How can a small helical protein grip a site that is both greasy and charged? On this target, an OB domain-containing protein, a helix bearing hydrophobic side chains lies beside strands and loops dotted with arginines and acidic residues. A binder has to cover the nonpolar parts while finding partners for the polar groups it buries.

Target sequence: MTDSKNSMKRLPAVEKQISTIDSKSDVRVRILGTVIGNDNNSIMIDDGSGKAEVLFESPIEYIKEGQFIRIITRILPTISGFRCQGECIQVLEDFDIKLYKDSRNIISR

Starting sequence of the 73-residue minibinder: SIKKAAKLYIDFFDQLSDLGFEKLKTEDQMEFFNKVTKAGQKLMIAFLKDGLSEETFAEKLAEEYEALKKELQ

The binder meets the site mainly through its first and second helices. Each variant is compared with the parent sequence, meaning the best design so far. All structures here are computed, and each effect comes from comparing modelled interfaces, with nothing measured.

## Asp14 to Glu

What happens when Asp14, in the binder's first helix, becomes Glu?

Prediction: Binding is about the same, and the parent sequence stays. Asp14 forms salt bridges with the target's Arg30, Arg70 and Arg104. The longer Glu keeps only the Arg30 bridge but adds a hydrogen bond to the target's Tyr100, which may offset the losses.

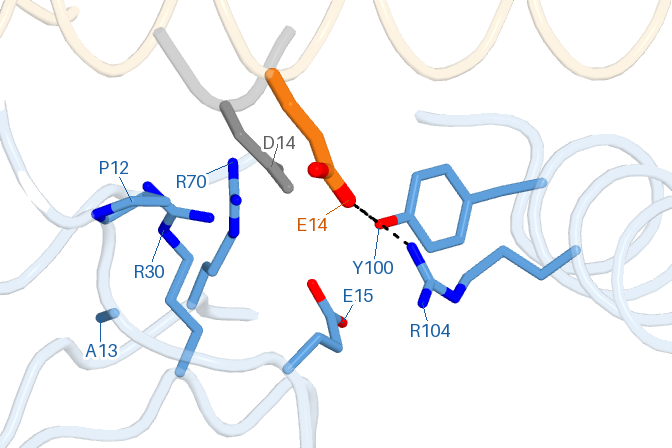
Asp14 to Glu near target Arg30, Arg70, Tyr100 and Arg104, with the old side chain gray, the new one orange and target residues blue. The close-ups each come from a single predicted structure, whose polar contacts are dashed; the description keeps to bonds found in a majority of the models.

## Phe13 to Asp

How does the binder fare with Phe13, in the first helix, changed to Asp?

Prediction: It is predicted to bind much more tightly, and this variant becomes the parent sequence. Phe13 rests against the target's Arg70, Leu92, Phe95 and Tyr100. Asp gives up that packing for a salt bridge with Arg70, which binder Asp14 releases, while binder Ser17 gains a hydrogen bond to the target's Arg30. A carboxylate seems a better partner for Arg70 than an aromatic ring.

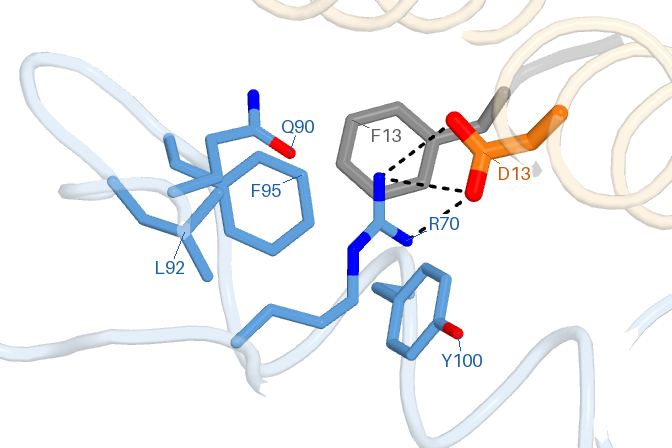
Phe13 to Asp, with target Arg70, Leu92, Phe95 and Tyr100.

## Ala6 to Ser

Does changing Ala6 to Ser, early in the first helix, matter?

Prediction: The variant comes out about level, so the mutation is not kept. Ser touches the target's Ser103 and Ile106 just as Ala does. The added hydroxyl apparently fits without finding a useful partner.

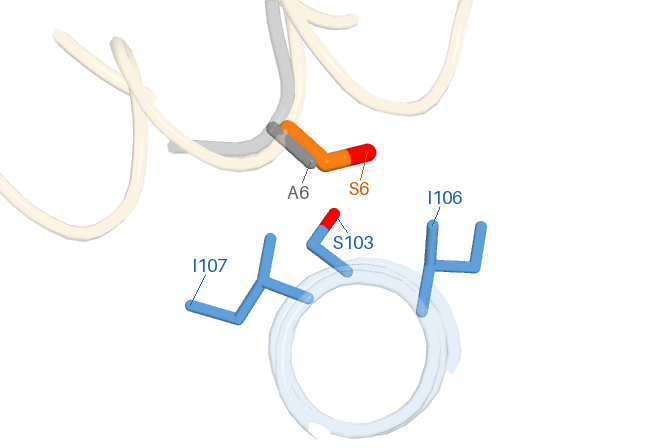
Ala6 to Ser beside target Ser103, Ile106 and Ile107.

## Asp13 to Gln

What if the binder's Asp13 becomes Gln?

Prediction: This is predicted to weaken binding, and Asp13 stays. The neutral amide lies against the target's Tyr100 and cannot maintain the salt bridge with Arg70. Since both Phe and Gln trail Asp, negative charge is probably what this position needs.

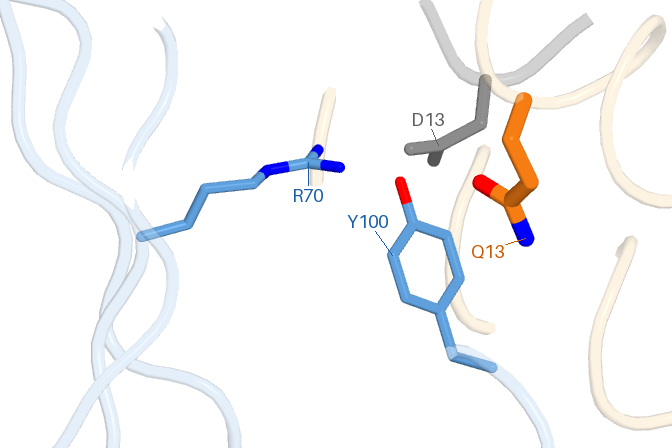
Asp13 to Gln, with target Arg70 and Tyr100.

## Tyr9 to Asn

What follows from mutating Tyr9, in the first helix, to Asn?

Prediction: The variant falls far behind in the prediction and is dropped. Tyr9 leans on Tyr100 and Ser103 of the target helix, whereas the shorter Asn makes no lasting contact. Binder Ile10 loses touch with those same residues, suggesting that the ring also helps seat its neighbor.

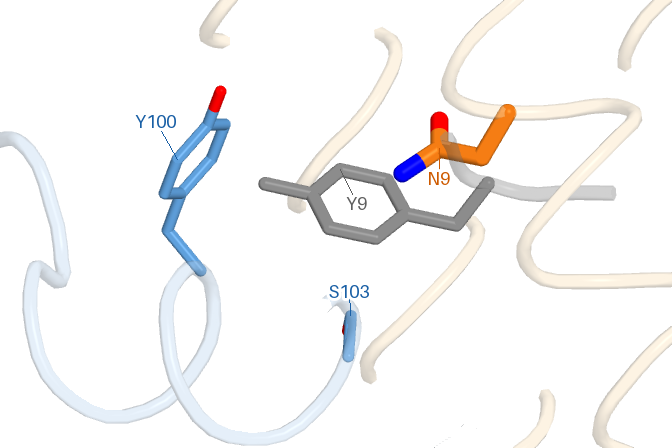
Tyr9 to Asn near target Tyr100 and Ser103.

## Ile10 to Pro

How does Pro in place of Ile10, in the first helix, affect binding?

Prediction: The variant is predicted to bind far more weakly, so Ile10 remains. Ile nestles among the target's Tyr100, Ser103, Arg104 and Ile107, of which Pro reaches only Arg104. Proline also lacks the backbone NH that a helix relies on, so distortion may add to the lost packing.

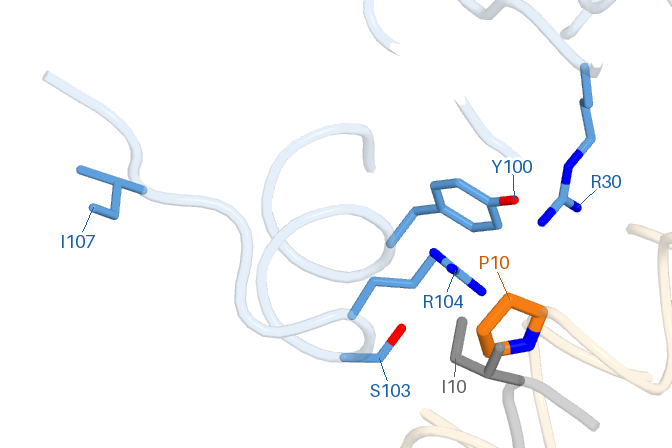
Ile10 to Pro, with target Tyr100, Ser103, Arg104 and Ile107.

## Ile10 to His

And if the binder's Ile10 becomes His?

Prediction: This variant comes out ahead in the prediction and is the new parent sequence. His retains Ile's packing against the target's Tyr100, Ser103, Arg104 and Ile107. It adds hydrogen bonds to Ser103 and to the backbone of Tyr100 and Arg104. The imidazole appears to fill the space while satisfying polar groups that a hydrocarbon can only cover.

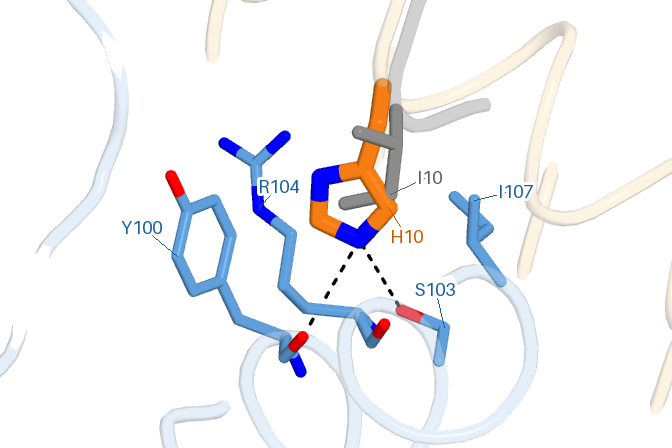
Ile10 to His among target Tyr100, Ser103, Arg104 and Ile107.

## Leu48 to Phe

What is the effect of changing Leu48, in the second helix, to Phe?

Prediction: Weaker binding is predicted, and Leu48 is retained. Leu touches the target's Leu99, and Phe extends to Ile106 as well. However, binder Tyr9 and Ile45 both lose contact with Leu99, so the larger ring may disturb the packing around it.

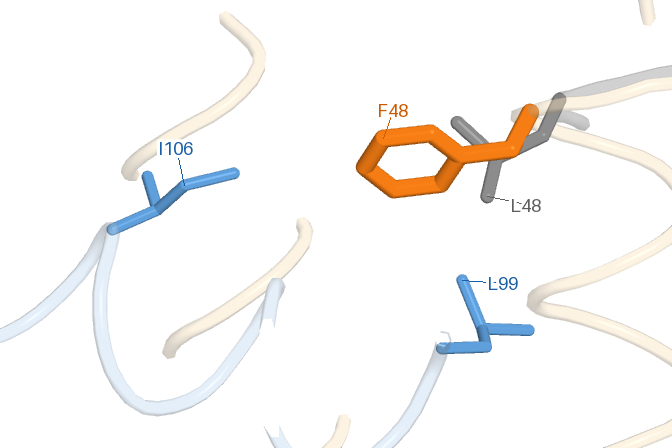
Leu48 to Phe beside target Leu99 and Ile106.

## Ala6 to Asn

What does Asn do in place of the binder's Ala6?

Prediction: It is predicted to weaken binding greatly and is discarded. Ala now sits against the target's Ser103 and Ile107. Asn hydrogen bonds to Ser103 and touches Ile106 instead of Ile107, while binder Ile2 and Lys7 lose their hold on those isoleucines. With Ser tolerated earlier, the likely problem is size where the helices approach closely.

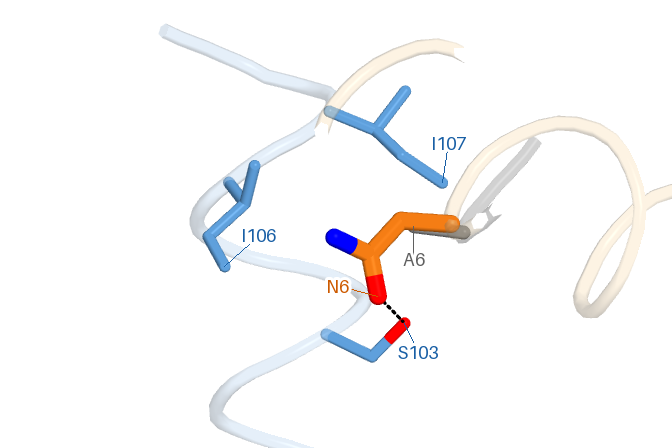
Ala6 to Asn, with target Ser103, Ile106 and Ile107.

## Phe33 to Tyr

How does the design respond when Phe33, in the second helix, becomes Tyr?

Prediction: It comes out far behind in the prediction, so Phe33 stays. Tyr preserves Phe's contacts with the target's Cys88 and Gln90 and also reaches Ile72. Elsewhere, binder Asp14 loses its packing and backbone hydrogen bond with the target's Arg30. The hydroxyl may shift the fit, though the local contacts do not explain so large a drop.

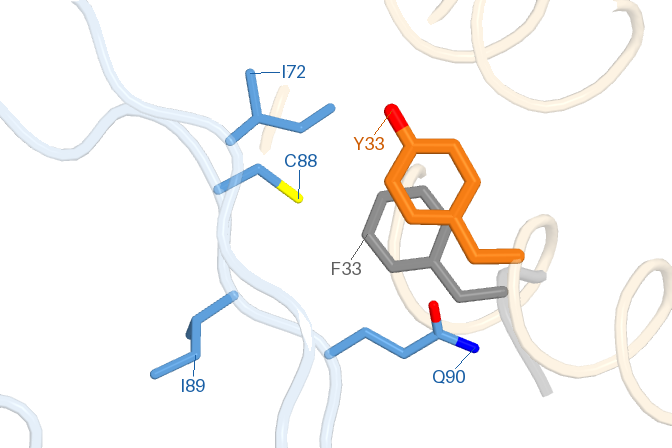
Phe33 to Tyr near target Ile72, Cys88 and Gln90.

## Phe21 to Ala

What comes of replacing Phe21, late in the first helix, with Ala?

Prediction: The variant is predicted to bind more tightly and takes over as the parent sequence. Phe lies on the target's Glu87 and Cys88, while Ala touches Ile72. Binder Ser17 gains contact with the target's Arg70, and binder Asp18 with Pro12. Removing the ring plausibly lets this part of the helix settle against the target.

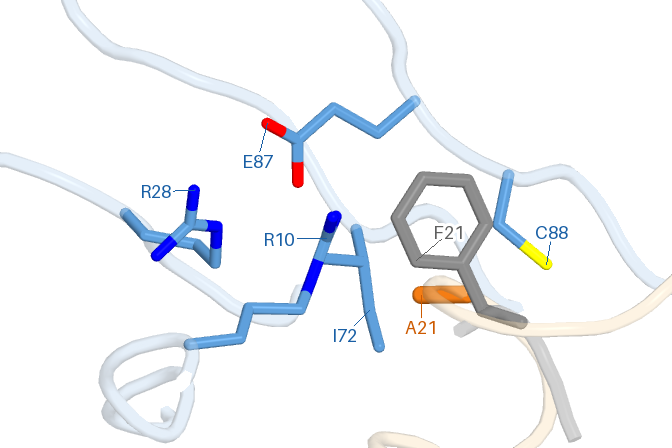
Phe21 to Ala, with target Ile72, Glu87 and Cys88.

## Gln41 to Ile

What happens if Gln41, in the second helix, becomes Ile?

Prediction: Binding is predicted to be much weaker, and the mutation is rejected. Gln lies along the target's Phe95, Asp96 and Leu99 and hydrogen bonds to the Asp96 backbone. Ile touches Phe95, Leu99 and Tyr100 but loses Asp96 entirely. A branched hydrocarbon seems a poor match for a spot that combines greasy side chains with exposed backbone.

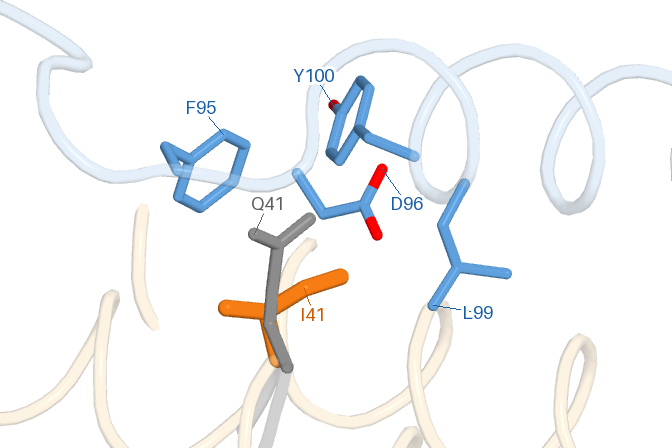
Gln41 to Ile beside target Phe95, Asp96, Leu99 and Tyr100.

## Asp18 to Gly

How does mutating Asp18 to Gly, in the first helix, turn out?

Prediction: The variant comes out behind in the prediction, leaving Asp18 in place. Asp forms a salt bridge with the target's Arg30, hydrogen bonds to the Ala13 backbone and touches Pro12. Gly merely grazes Arg30. The lost polar links are a likely cause, and glycine's flexibility may also loosen the helix.

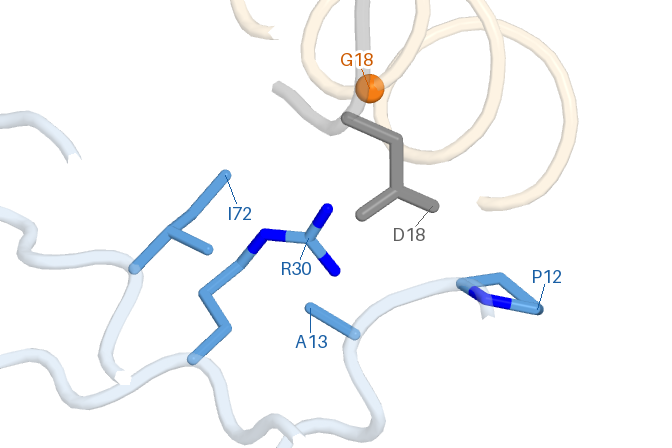
Asp18 to Gly, with target Pro12, Ala13 and Arg30.

## Asp14 to Glu in the current parent sequence

What does Asp14 to Glu do now that the binder carries His10, Asp13 and Ala21?

Prediction: Here it is predicted to weaken binding, so Asp14 stays. Despite lying near the target's like-charged Glu15, Asp bridges to Arg30 and Arg104, with packing and a backbone hydrogen bond at Arg30. Glu keeps only the Arg104 bridge. In the starting design Glu still held Arg30 and gained Tyr100, which may be why the same mutation was neutral there.

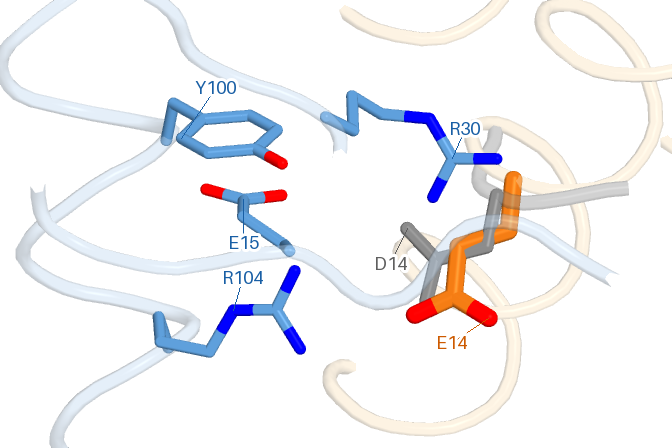
Asp14 to Glu near target Glu15, Arg30, Tyr100 and Arg104.

## Tyr9 to Trp

What is the result when the binder's Tyr9 becomes Trp?

Prediction: The variant is predicted to bind more weakly and is set aside. Tyr now touches the target's Tyr100, and Trp spreads onto Leu99 and Ser103 too. Yet binder Gln41 and Met44 lose Leu99, so the indole may displace the second helix from it. With Asn also behind, Tyr looks the best size of those tried.

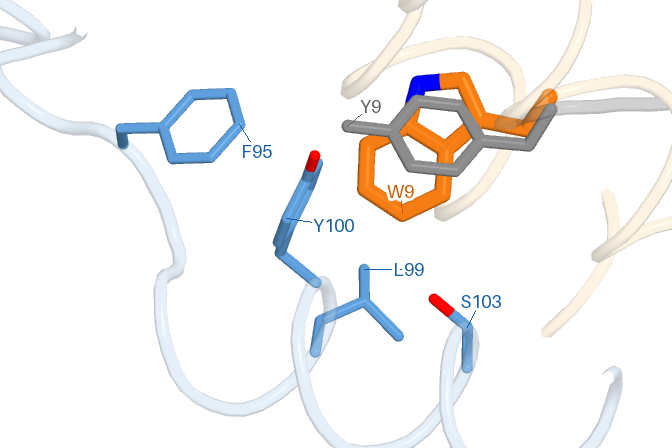
Tyr9 to Trp, with target Leu99, Tyr100 and Ser103.

## Gln41 to Tyr

How does Tyr compare with the binder's Gln41?

Prediction: Tyr lands far behind in the prediction, and Gln41 is kept. The hydrogen bond to the target's Asp96 backbone survives, as does contact with Phe95, but packing on Asp96 and Leu99 disappears. The hydrogen bond alone is therefore not enough. Given the Ile result, Gln's slender shape and polar tip probably matter together.

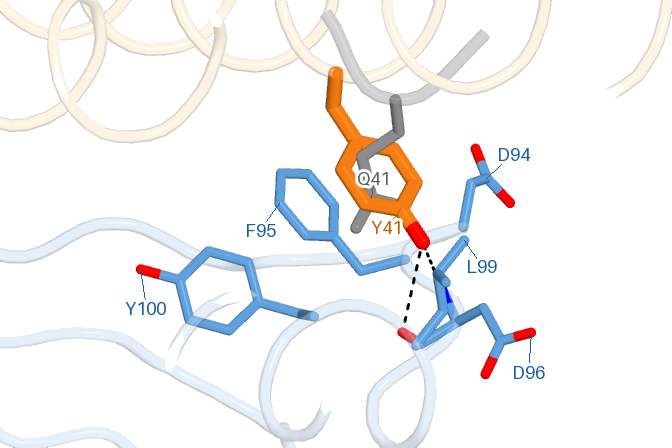
Gln41 to Tyr beside target Phe95, Asp96 and Leu99.

## His10 to Phe

What if the binder's His10 is exchanged for Phe?

Prediction: The exchange is predicted to weaken binding sharply, so His10 remains. Phe covers the same target residues, Tyr100, Ser103, Arg104 and Ile107, but forms none of the hydrogen bonds. This supports the inference that His owes its advantage to its ring nitrogens more than to having a flat ring.

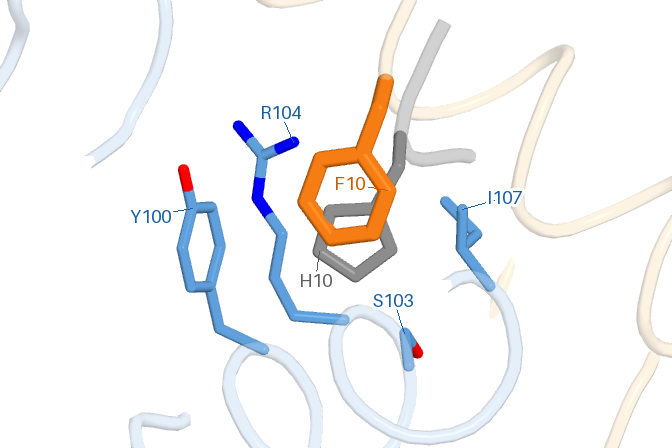
His10 to Phe among target Tyr100, Ser103, Arg104 and Ile107.

## Thr37 to Ile

What does changing Thr37 to Ile, in the second helix, bring?

Prediction: This variant comes out behind in the prediction and is not carried forward. Both side chains touch the target's Phe95, but only Thr hydrogen bonds to Gln90. Binder Asn34 also loses its bond to Gln90, and new ones from binder Ser17 apparently do not compensate.

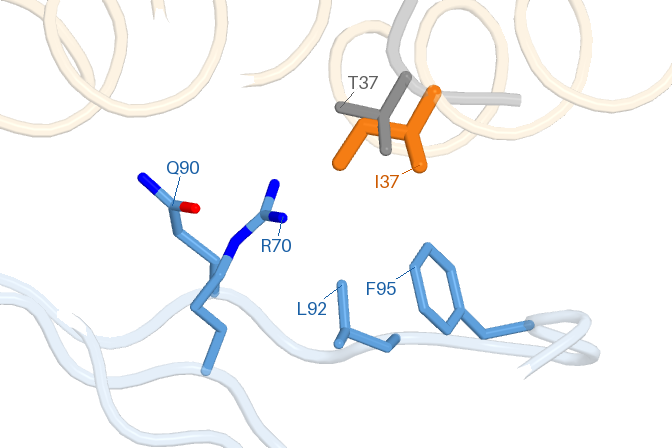
Thr37 to Ile, with target Gln90 and Phe95.

## What this target wants from a binder

The best design overall carries Phe13 to Asp, Ile10 to His and Phe21 to Ala. It comes out far ahead of the starting design in the prediction, with a confidently modelled interface.

Final sequence: SIKKAAKLYHDFDDQLSDLGAEKLKTEDQMEFFNKVTKAGQKLMIAFLKDGLSEETFAEKLAEEYEALKKELQ

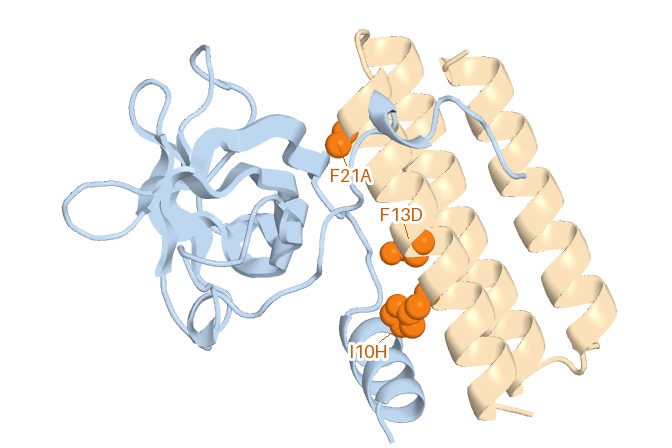
The final complex, with the target pale blue, the binder pale orange and side chains that differ from the start as orange spheres.

The predictions favor a first helix that meets the target's arginines with short acidic side chains: Asp13 for Arg70, Asp14 for Arg30 and Arg104, and Asp18 for Arg30. Against the target helix, they favor His at binder position 10, where it both packs and hydrogen bonds, Tyr at 9, and a small residue such as Ala or Ser at 6. Small Ala is also preferred to Phe at 21.

On the binder's second helix, the predictions favor Phe33 against the target's Gln90, Thr37 hydrogen bonding to that residue, and Gln41 reaching the Asp96 backbone while lying along Phe95 and Leu99. They argue against extra bulk at binder positions 6, 9, 33 and 48, against Pro at 10 or Gly at 18, and against purely hydrophobic side chains at 10, 13, 37 and 41, where the target offers a polar partner.